Student: Which surface of the target, a clan AA aspartic protease from Thermoprotei, does the binder cover? These are the starting sequences.

Target: MVGRVYIPIECTRFVESFSGKVPALRVKFYNFLGEELGPLDIPIDTGFSGSIMVETEEYDFFRVGELPRELWRTYRTLTGPLPMRTARAILEVGGKKLEVFVESPYYGGGKRLVGREVLSQLVLVLDSINYETCIAETGEK

Binder, a 93-residue minibinder: GMTFLEFYEKLYRKLKDKLKTKAALELKKEIEKLFDEFKKGKISSKEFAKHLTKAVDEFKKKTDSEKDYLRFLMLARNAEIYVEYEDKLSLSQ

Predicted structure:
């Protein structure tokens, strides 16, 4: 019988948020022109179904790769539809480059979040005792 | 809304003058020729995006510039997502 083991390859400390210390990932971004932004430690949010949300001012870095408005994504919230400005970008996390959508609410109020579209491509270990998030690979032992 | 032609030209216009290496300039010329064929109606936007993706994949093997590769990759990916959107519209008719 072989058990699954998780081998950390990169760990990032939790960050301070309005609600206390929260898990985060250390990431870099590349915009459409190949320009680099980061590294940034961005909170993980499993309640966010999208890819990456950034602050309104940070979104300007990505506007060069902004999609046509017809392809901008909209999320449903308790107060109604939340339309997002949407751009295509490259995310570097744990030594991997992932193709992502970077988003910010059209009417403002954006914040830094890593959502499920990115999280679903990673194996993560949350070590709340030591206040760190680790990107891992799986092995057998 | 914005057509495939308008969207692609908007993105390409931002990119084209950033390319300096021999390999990137060669790919630039190949892409411009393919896009001209699209504009003349010889190939569809879907065919153009497919050929663009293949050309970018080959460029990865020739270039030592990760920045130029990511630029062309992003161009190809944006063309593909617009084509996917166009396909959805045509199926709804």
């Amino acid at each position: 019988m072989v058990g699954r083991v998780y081998i950390p390859i990169e760990c990032t400390r939790f960050v301070e948020s309005f609600s206390g210390k929260v898990p985060a990932l250390r990431v870099k971004f590349y915009n459409f022109l190949g320009e680099e932004l980061g590294p940034l430690d961005i909170p993980i949010d499993t309640g966010f179904s999208g890819s990456i949300m950034v602050e309104t001012e940070e979104y300007d870095f990505f506007r060069v790769g902004e999609l046509p408005r017809e392809l901008w994504r909209t999320y449903r919230t308790l107060t109604g539809p939340l339309p997002m400005r949407t751009a295509r970008a490259i995310l570097e996390v744990g030594g991997k480059k992932l193709e992502v959508f970077v988003e910010s609410p059209y009417y403002g109020g954006g914040k830094r979040l890593v959502g499920r579209e990115v999280l679903s491509q990673l194996v993560l270990v949350l070590d709340s005792i030591n206040y760190e998030t680790c990107i891992a690979e799986t092995g057998e032992k | 809304g914005m057509t495939f032609l308008e969207f692609y030209e908007k993105l390409y216009r931002k990119l084209k003058d950033k390319l300096k290496t021999k390999a990137a300039l060669e790919l630039k010329k190949e892409i411009e020729k393919l896009f001209d064929e699209f504009k003349k109606g010889k190939i569809s936007s879907k065919e153009f995006a497919k050929h663009l993706t293949k050309a970018v994949d080959e460029f990865k093997k020739k270039t030592d510039s990760e920045k130029d590769y990511l630029r062309f990759l992003m161009l190809a990916r944006n063309a593909e997502i617009y084509v996917e959107y166009e396909d959805k519209l045509s199926l709804s008719q």

Tutor: It covers a largely hydrophobic patch formed by target Y30 to G34, V64 to L71 and R88 to F101, with charged groups from R88, K97 and E99. Binder helix 4 lies across it, with helix 1 alongside. All structures and binding effects here are inferred by computation, not observed. Each round mutates the reference, meaning the best binder so far.

Student: What happens with L73Y, L75V and N78I together?

Tutor: The modelled interaction gets much weaker. In the reference, binder L73 grazes target E99, L75 rests against target F32, and N78 lies against target R88. The variant has no reliable placement, so its contacts are unknown, and no single mutation can take the blame.

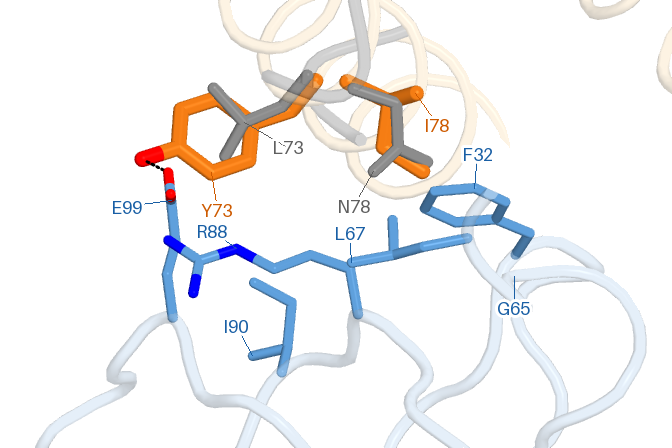
N78I and L73Y near target F32, R88 and E99, with old side chains gray, new ones orange and target residues blue. Each close-up shows one of several predicted models, with close polar atoms joined by dashes; some don't hold up in repeat predictions, and the text doesn't count them.

Student: And M74I alone?

Tutor: The modelled interface deteriorates sharply. Binder M74 sits centrally, among target F32, R88, A89 and I90, and with isoleucine the binder cannot be docked with confidence. Isoleucine is also hydrophobic, but it branches next to the backbone, which may suit this space poorly.

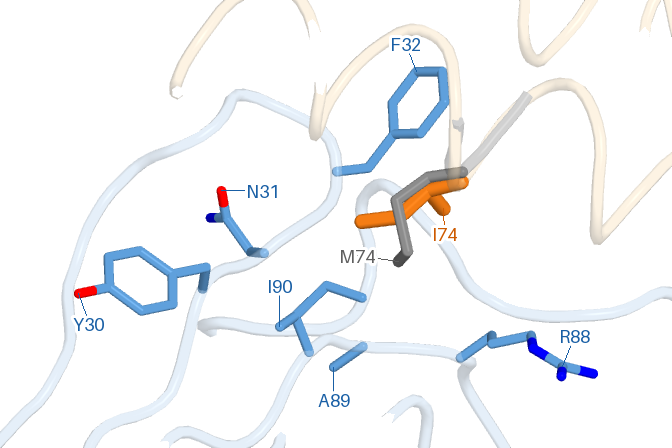
M74I with target F32, R88, A89 and I90.

Student: What about E66Y, L73H and M74L?

Tutor: Again the modelled interaction is far weaker. No dependable pose emerges. Tyrosine cannot keep the salt bridge from binder E66 to target K97, histidine puts a ring near target E99, and leucine reshapes the central contact. Any of these could contribute.

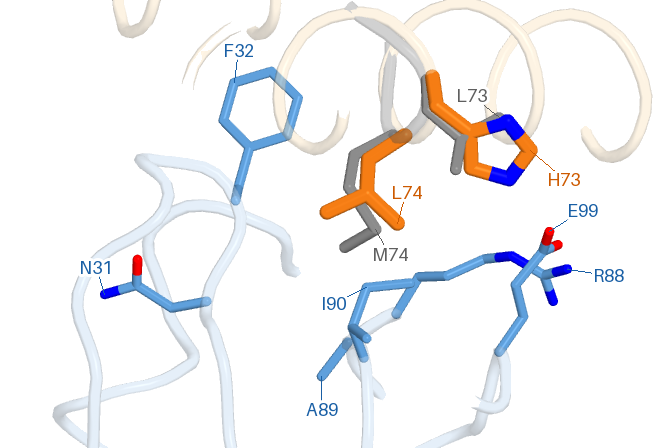
M74L and L73H near target F32, R88, I90 and E99, with the variant laid onto the earlier design's pose.

Student: What does S65N do?

Tutor: It leaves the modelled interaction about the same. Neither serine nor asparagine in this binder loop has a lasting target contact. A backbone hydrogen bond between binder M2 and target E70 disappears, apparently at little cost. The starting design remains the reference.

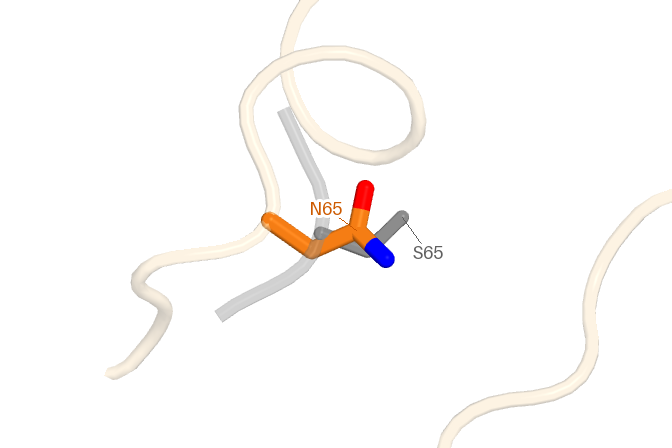
S65N, with no target residue close enough to draw.

Student: How does L75M fare?

Tutor: The modelled interface deteriorates greatly. Binder L75 meets the ring of target F32, while the methionine variant has no trustworthy pose. I infer that being hydrophobic is not enough here, and that leucine's compact shape matters.

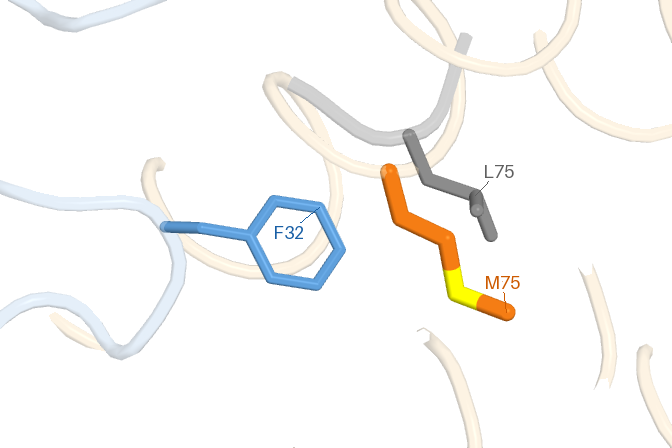
L75M beside target F32.

Student: What comes of I81Q?

Tutor: The modelled interaction gets stronger, and this becomes the reference. Isoleucine touches target F101. Glutamine keeps that contact, reaches target L71 and hydrogen-bonds to target R88. Its carbon stem and amide tip plausibly suit a spot where hydrophobic residues adjoin an arginine. The gain comes despite binder M2 losing its bond to target E70, and binder F7 its contact with target L67.

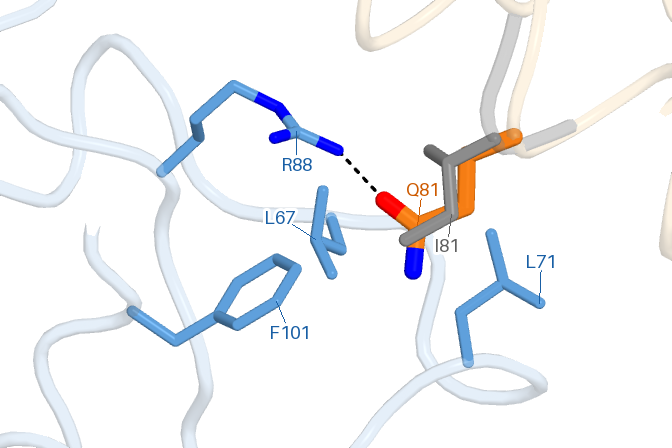
I81Q among target L67, L71, R88 and F101.

Student: With Q81 in place, what about L73V?

Tutor: The modelled interaction becomes much weaker. Leucine and valine both only brush target E99, so the contacts do not explain it. Valine is less suited to helices and might unsettle helix 4, but that is a guess.

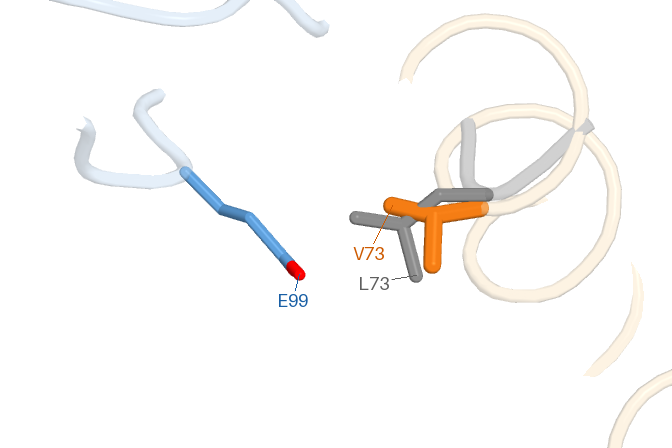
L73V near target E99.

Student: Suppose F35L, T53S and R71V go in together.

Tutor: The modelled interface improves, and all three are carried forward. Binder positions 35 and 53, in helices 2 and 3, make no steady target contact before or after. Binder R71 lies against target L33 and hydrogen-bonds to its backbone, whereas valine just skims target F32, L33 and G34. Binder M74 also loses a contact with target N31. These losses do not explain the gain, and its source is unresolved, but the arginine's hydrogen bond appears dispensable.

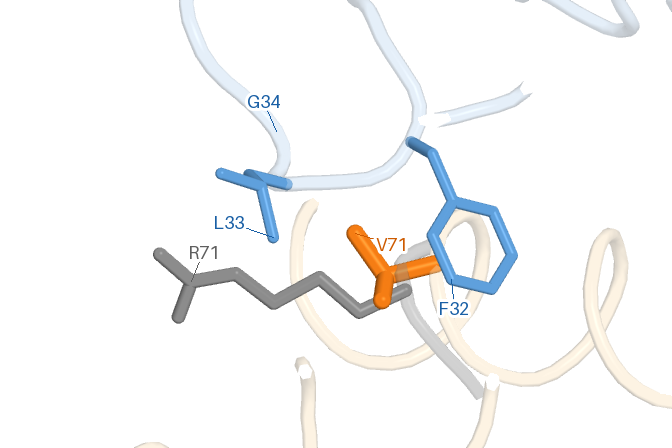
R71V beside target F32, L33 and G34.

Student: What does M74L do by itself on this reference?

Tutor: The modelled interaction holds roughly level, so M74 stays. Leucine meets target F32, R88, A89 and I90, as methionine does. Binder Q81 gains a contact with target L67, while binder N78 loses the hydrogen bond it makes to target R88 in the reference. This points toward E66Y or L73H in the earlier combination, though the background has since changed.

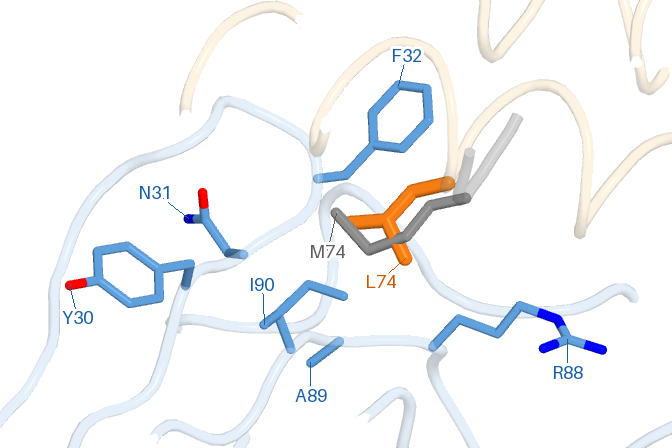
M74L with target F32, R88, A89 and I90.

Student: And M74I on this same background?

Tutor: A large deterioration of the modelled interface follows. Methionine's contacts with target F32, R88, A89 and I90 again give way to an uncertain pose. Since leucine is tolerated and has the same atoms as isoleucine, the likely problem is branching beside the backbone.

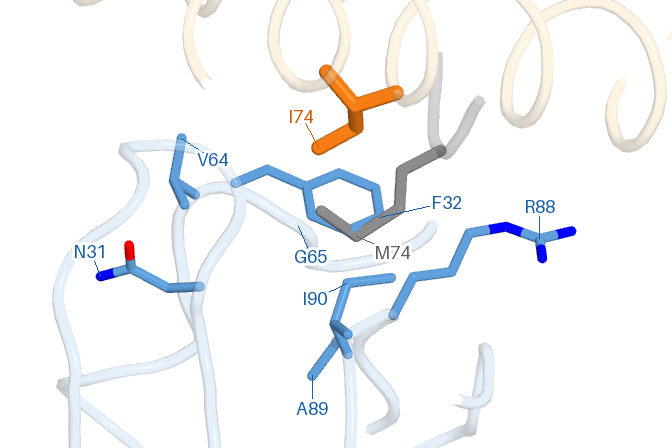
M74I with target N31, F32, R88, A89 and I90.

Student: What is the effect of L70M?

Tutor: It makes the modelled interaction stronger, and M70 joins the reference. Leucine lies against target I90 and K97. Methionine keeps both and extends to target Y30, while binder M74 regains target N31. The longer, flexible chain probably helps by reaching the aromatic ring, a common partner for methionine.

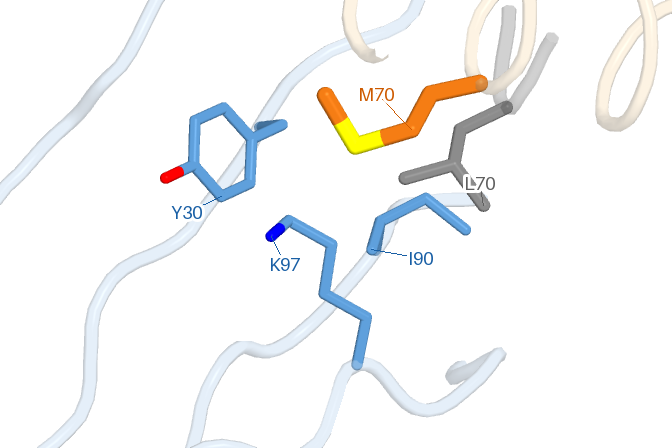
L70M with target Y30, I90 and K97.

Student: How about F7Y, K28M and E84A?

Tutor: The modelled interface improves, and the reference takes all three. In helix 1, binder Y7 rests on target P68 as phenylalanine does, a familiar pairing of an aromatic ring with proline. Binder positions 28 and 84 have no stable target contact either way. Binder K18 picks up a contact with target L33, but the gain cannot be assigned to one mutation.

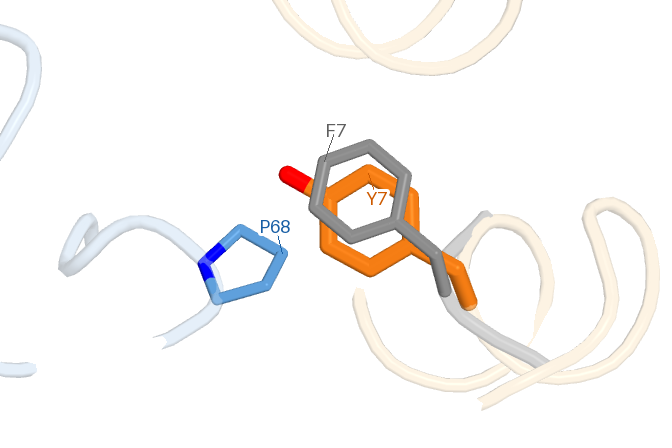
F7Y beside target P68.

Student: What follows from F4L, D17G and E86L?

Tutor: The modelled interaction gets far weaker. None of these positions steadily touches the target, before or after. Binder K14 loses its hydrogen bond to the backbone of target V64, while binder Y7 gains one to the backbone of target E66. That exchange hardly explains so large a drop. Glycine or a smaller residue at position 4 might loosen helix 1.

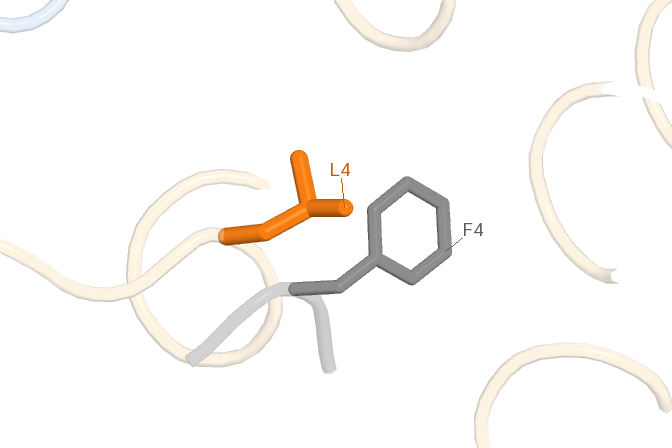
F4L, with no target residue within drawing range.

Student: And D17G with L25K and H51E?

Tutor: The modelled interface deteriorates. The old and new residues all lack sustained target contacts. Binder Y7 gains a contact with target L67, and binder R77 a backbone hydrogen bond with target R88, so added contacts do not guarantee improvement. The cause may lie in the binder's own fold.

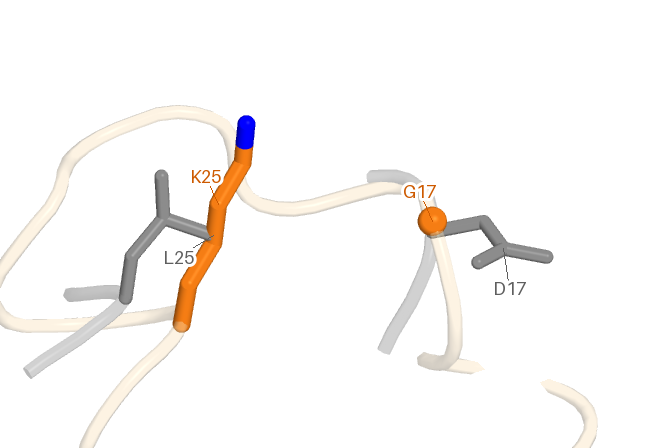
D17G and L25K, with no target residue near enough to show.

Student: What about V71A, L75F and N78D?

Tutor: The modelled interaction is much weaker. In the reference, binder V71 touches target L33, L75 touches target F32, and N78 hydrogen-bonds to target R88. The variant cannot be placed reliably. Aspartate might seem a natural partner for arginine, but any benefit is hidden in this combination. Changing L75 is suspect, given the result with methionine.

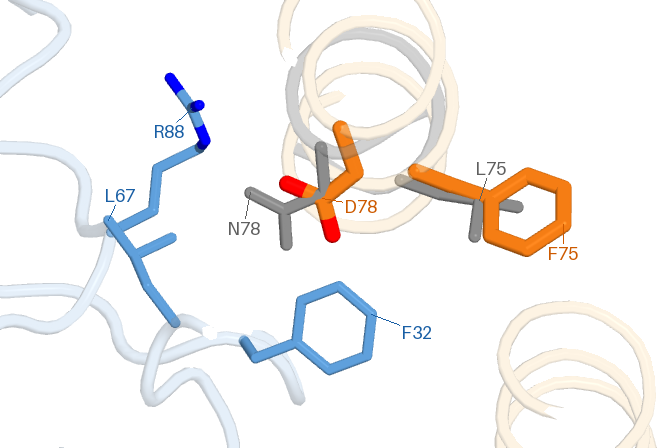
N78D and L75F near target F32, L67 and R88, with the variant laid onto the earlier design's pose.

Student: How do M70L, N78F and Y85D turn out?

Tutor: They bring a steep deterioration of the modelled interface. No convincing pose remains. M70L undoes the extension toward target Y30, phenylalanine cannot make N78's side-chain hydrogen bond to target R88, and aspartate replaces a ring lying against target E70 and L71 with a charge that E70 could repel. Their shares cannot be separated.

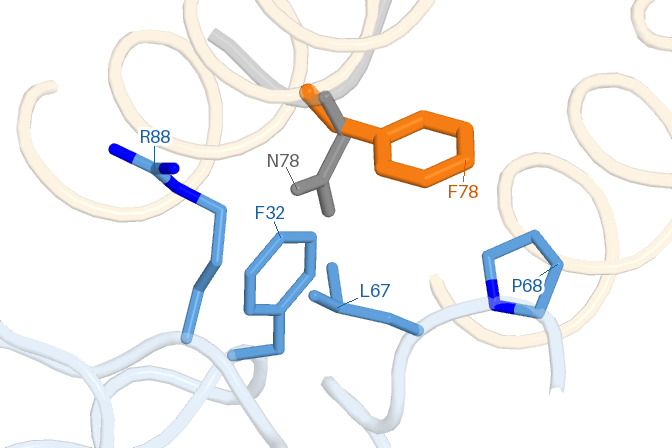
N78F near target F32, L67, P68 and R88.

Student: What does L25K do alone?

Tutor: The modelled interaction gets much weaker. Neither residue at this helix 2 position has a steady target contact. Binder L15 gains target L33 and binder M74 loses target N31, which explains little. Leucine may support the fold, although the drop is milder when D17G and H51E accompany lysine, so the effect seems to depend on context.

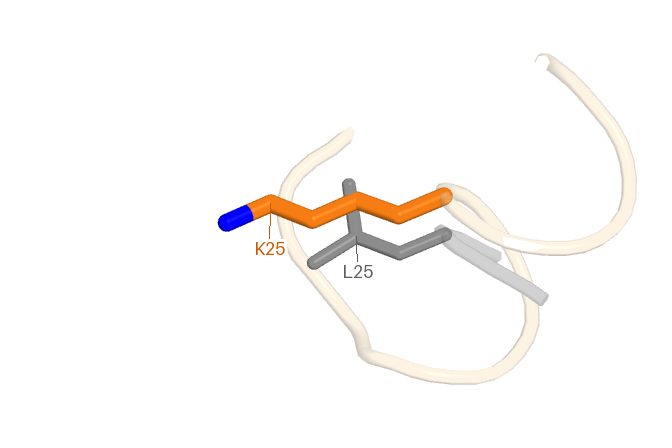
L25K, with no target residue close enough to appear.

Student: Which design is best overall?

Tutor: The reference carrying F7Y, K28M, F35L, T53S, L70M, R71V, I81Q and E84A. Its modelled interaction is far stronger than the starting design's, and its interface is confidently predicted.

Final binder: GMTFLEYYEKLYRKLKDKLKTKAALELMKEIEKLLDEFKKGKISSKEFAKHLSKAVDEFKKKTDSEKDYMVFLMLARNAEQYVAYEDKLSLSQ

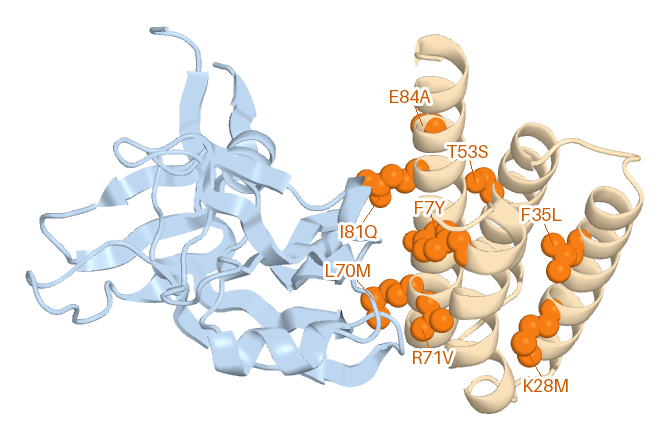
The whole final complex, with the target pale blue, the binder pale orange and side chains that differ from the start as orange spheres.

Student: So what does this target want from a binder?

Tutor: The predictions favor a hydrophobic center on helix 4. That means methionine or leucine at binder position 74, among target F32, R88, A89 and I90; leucine at 75 against target F32; and methionine at 70, reaching target Y30. Beside target R88 they favor glutamine at 81, and N78 also hydrogen-bonds there, though it is never varied alone.

The best model also retains salt bridges from binder E66 to target K97 and from binder R77 to target E99. Binder Y7 and Y82 cover target P68, Y85 meets target E70 and L71, L11 and L15 meet target F32, and K14 bonds to the backbone of target V64. Their individual worth is untested.

The predictions argue against isoleucine at 74, valine at 73, methionine at 75 and lysine at 25, so even a conservative swap or a change away from the interface deserves caution.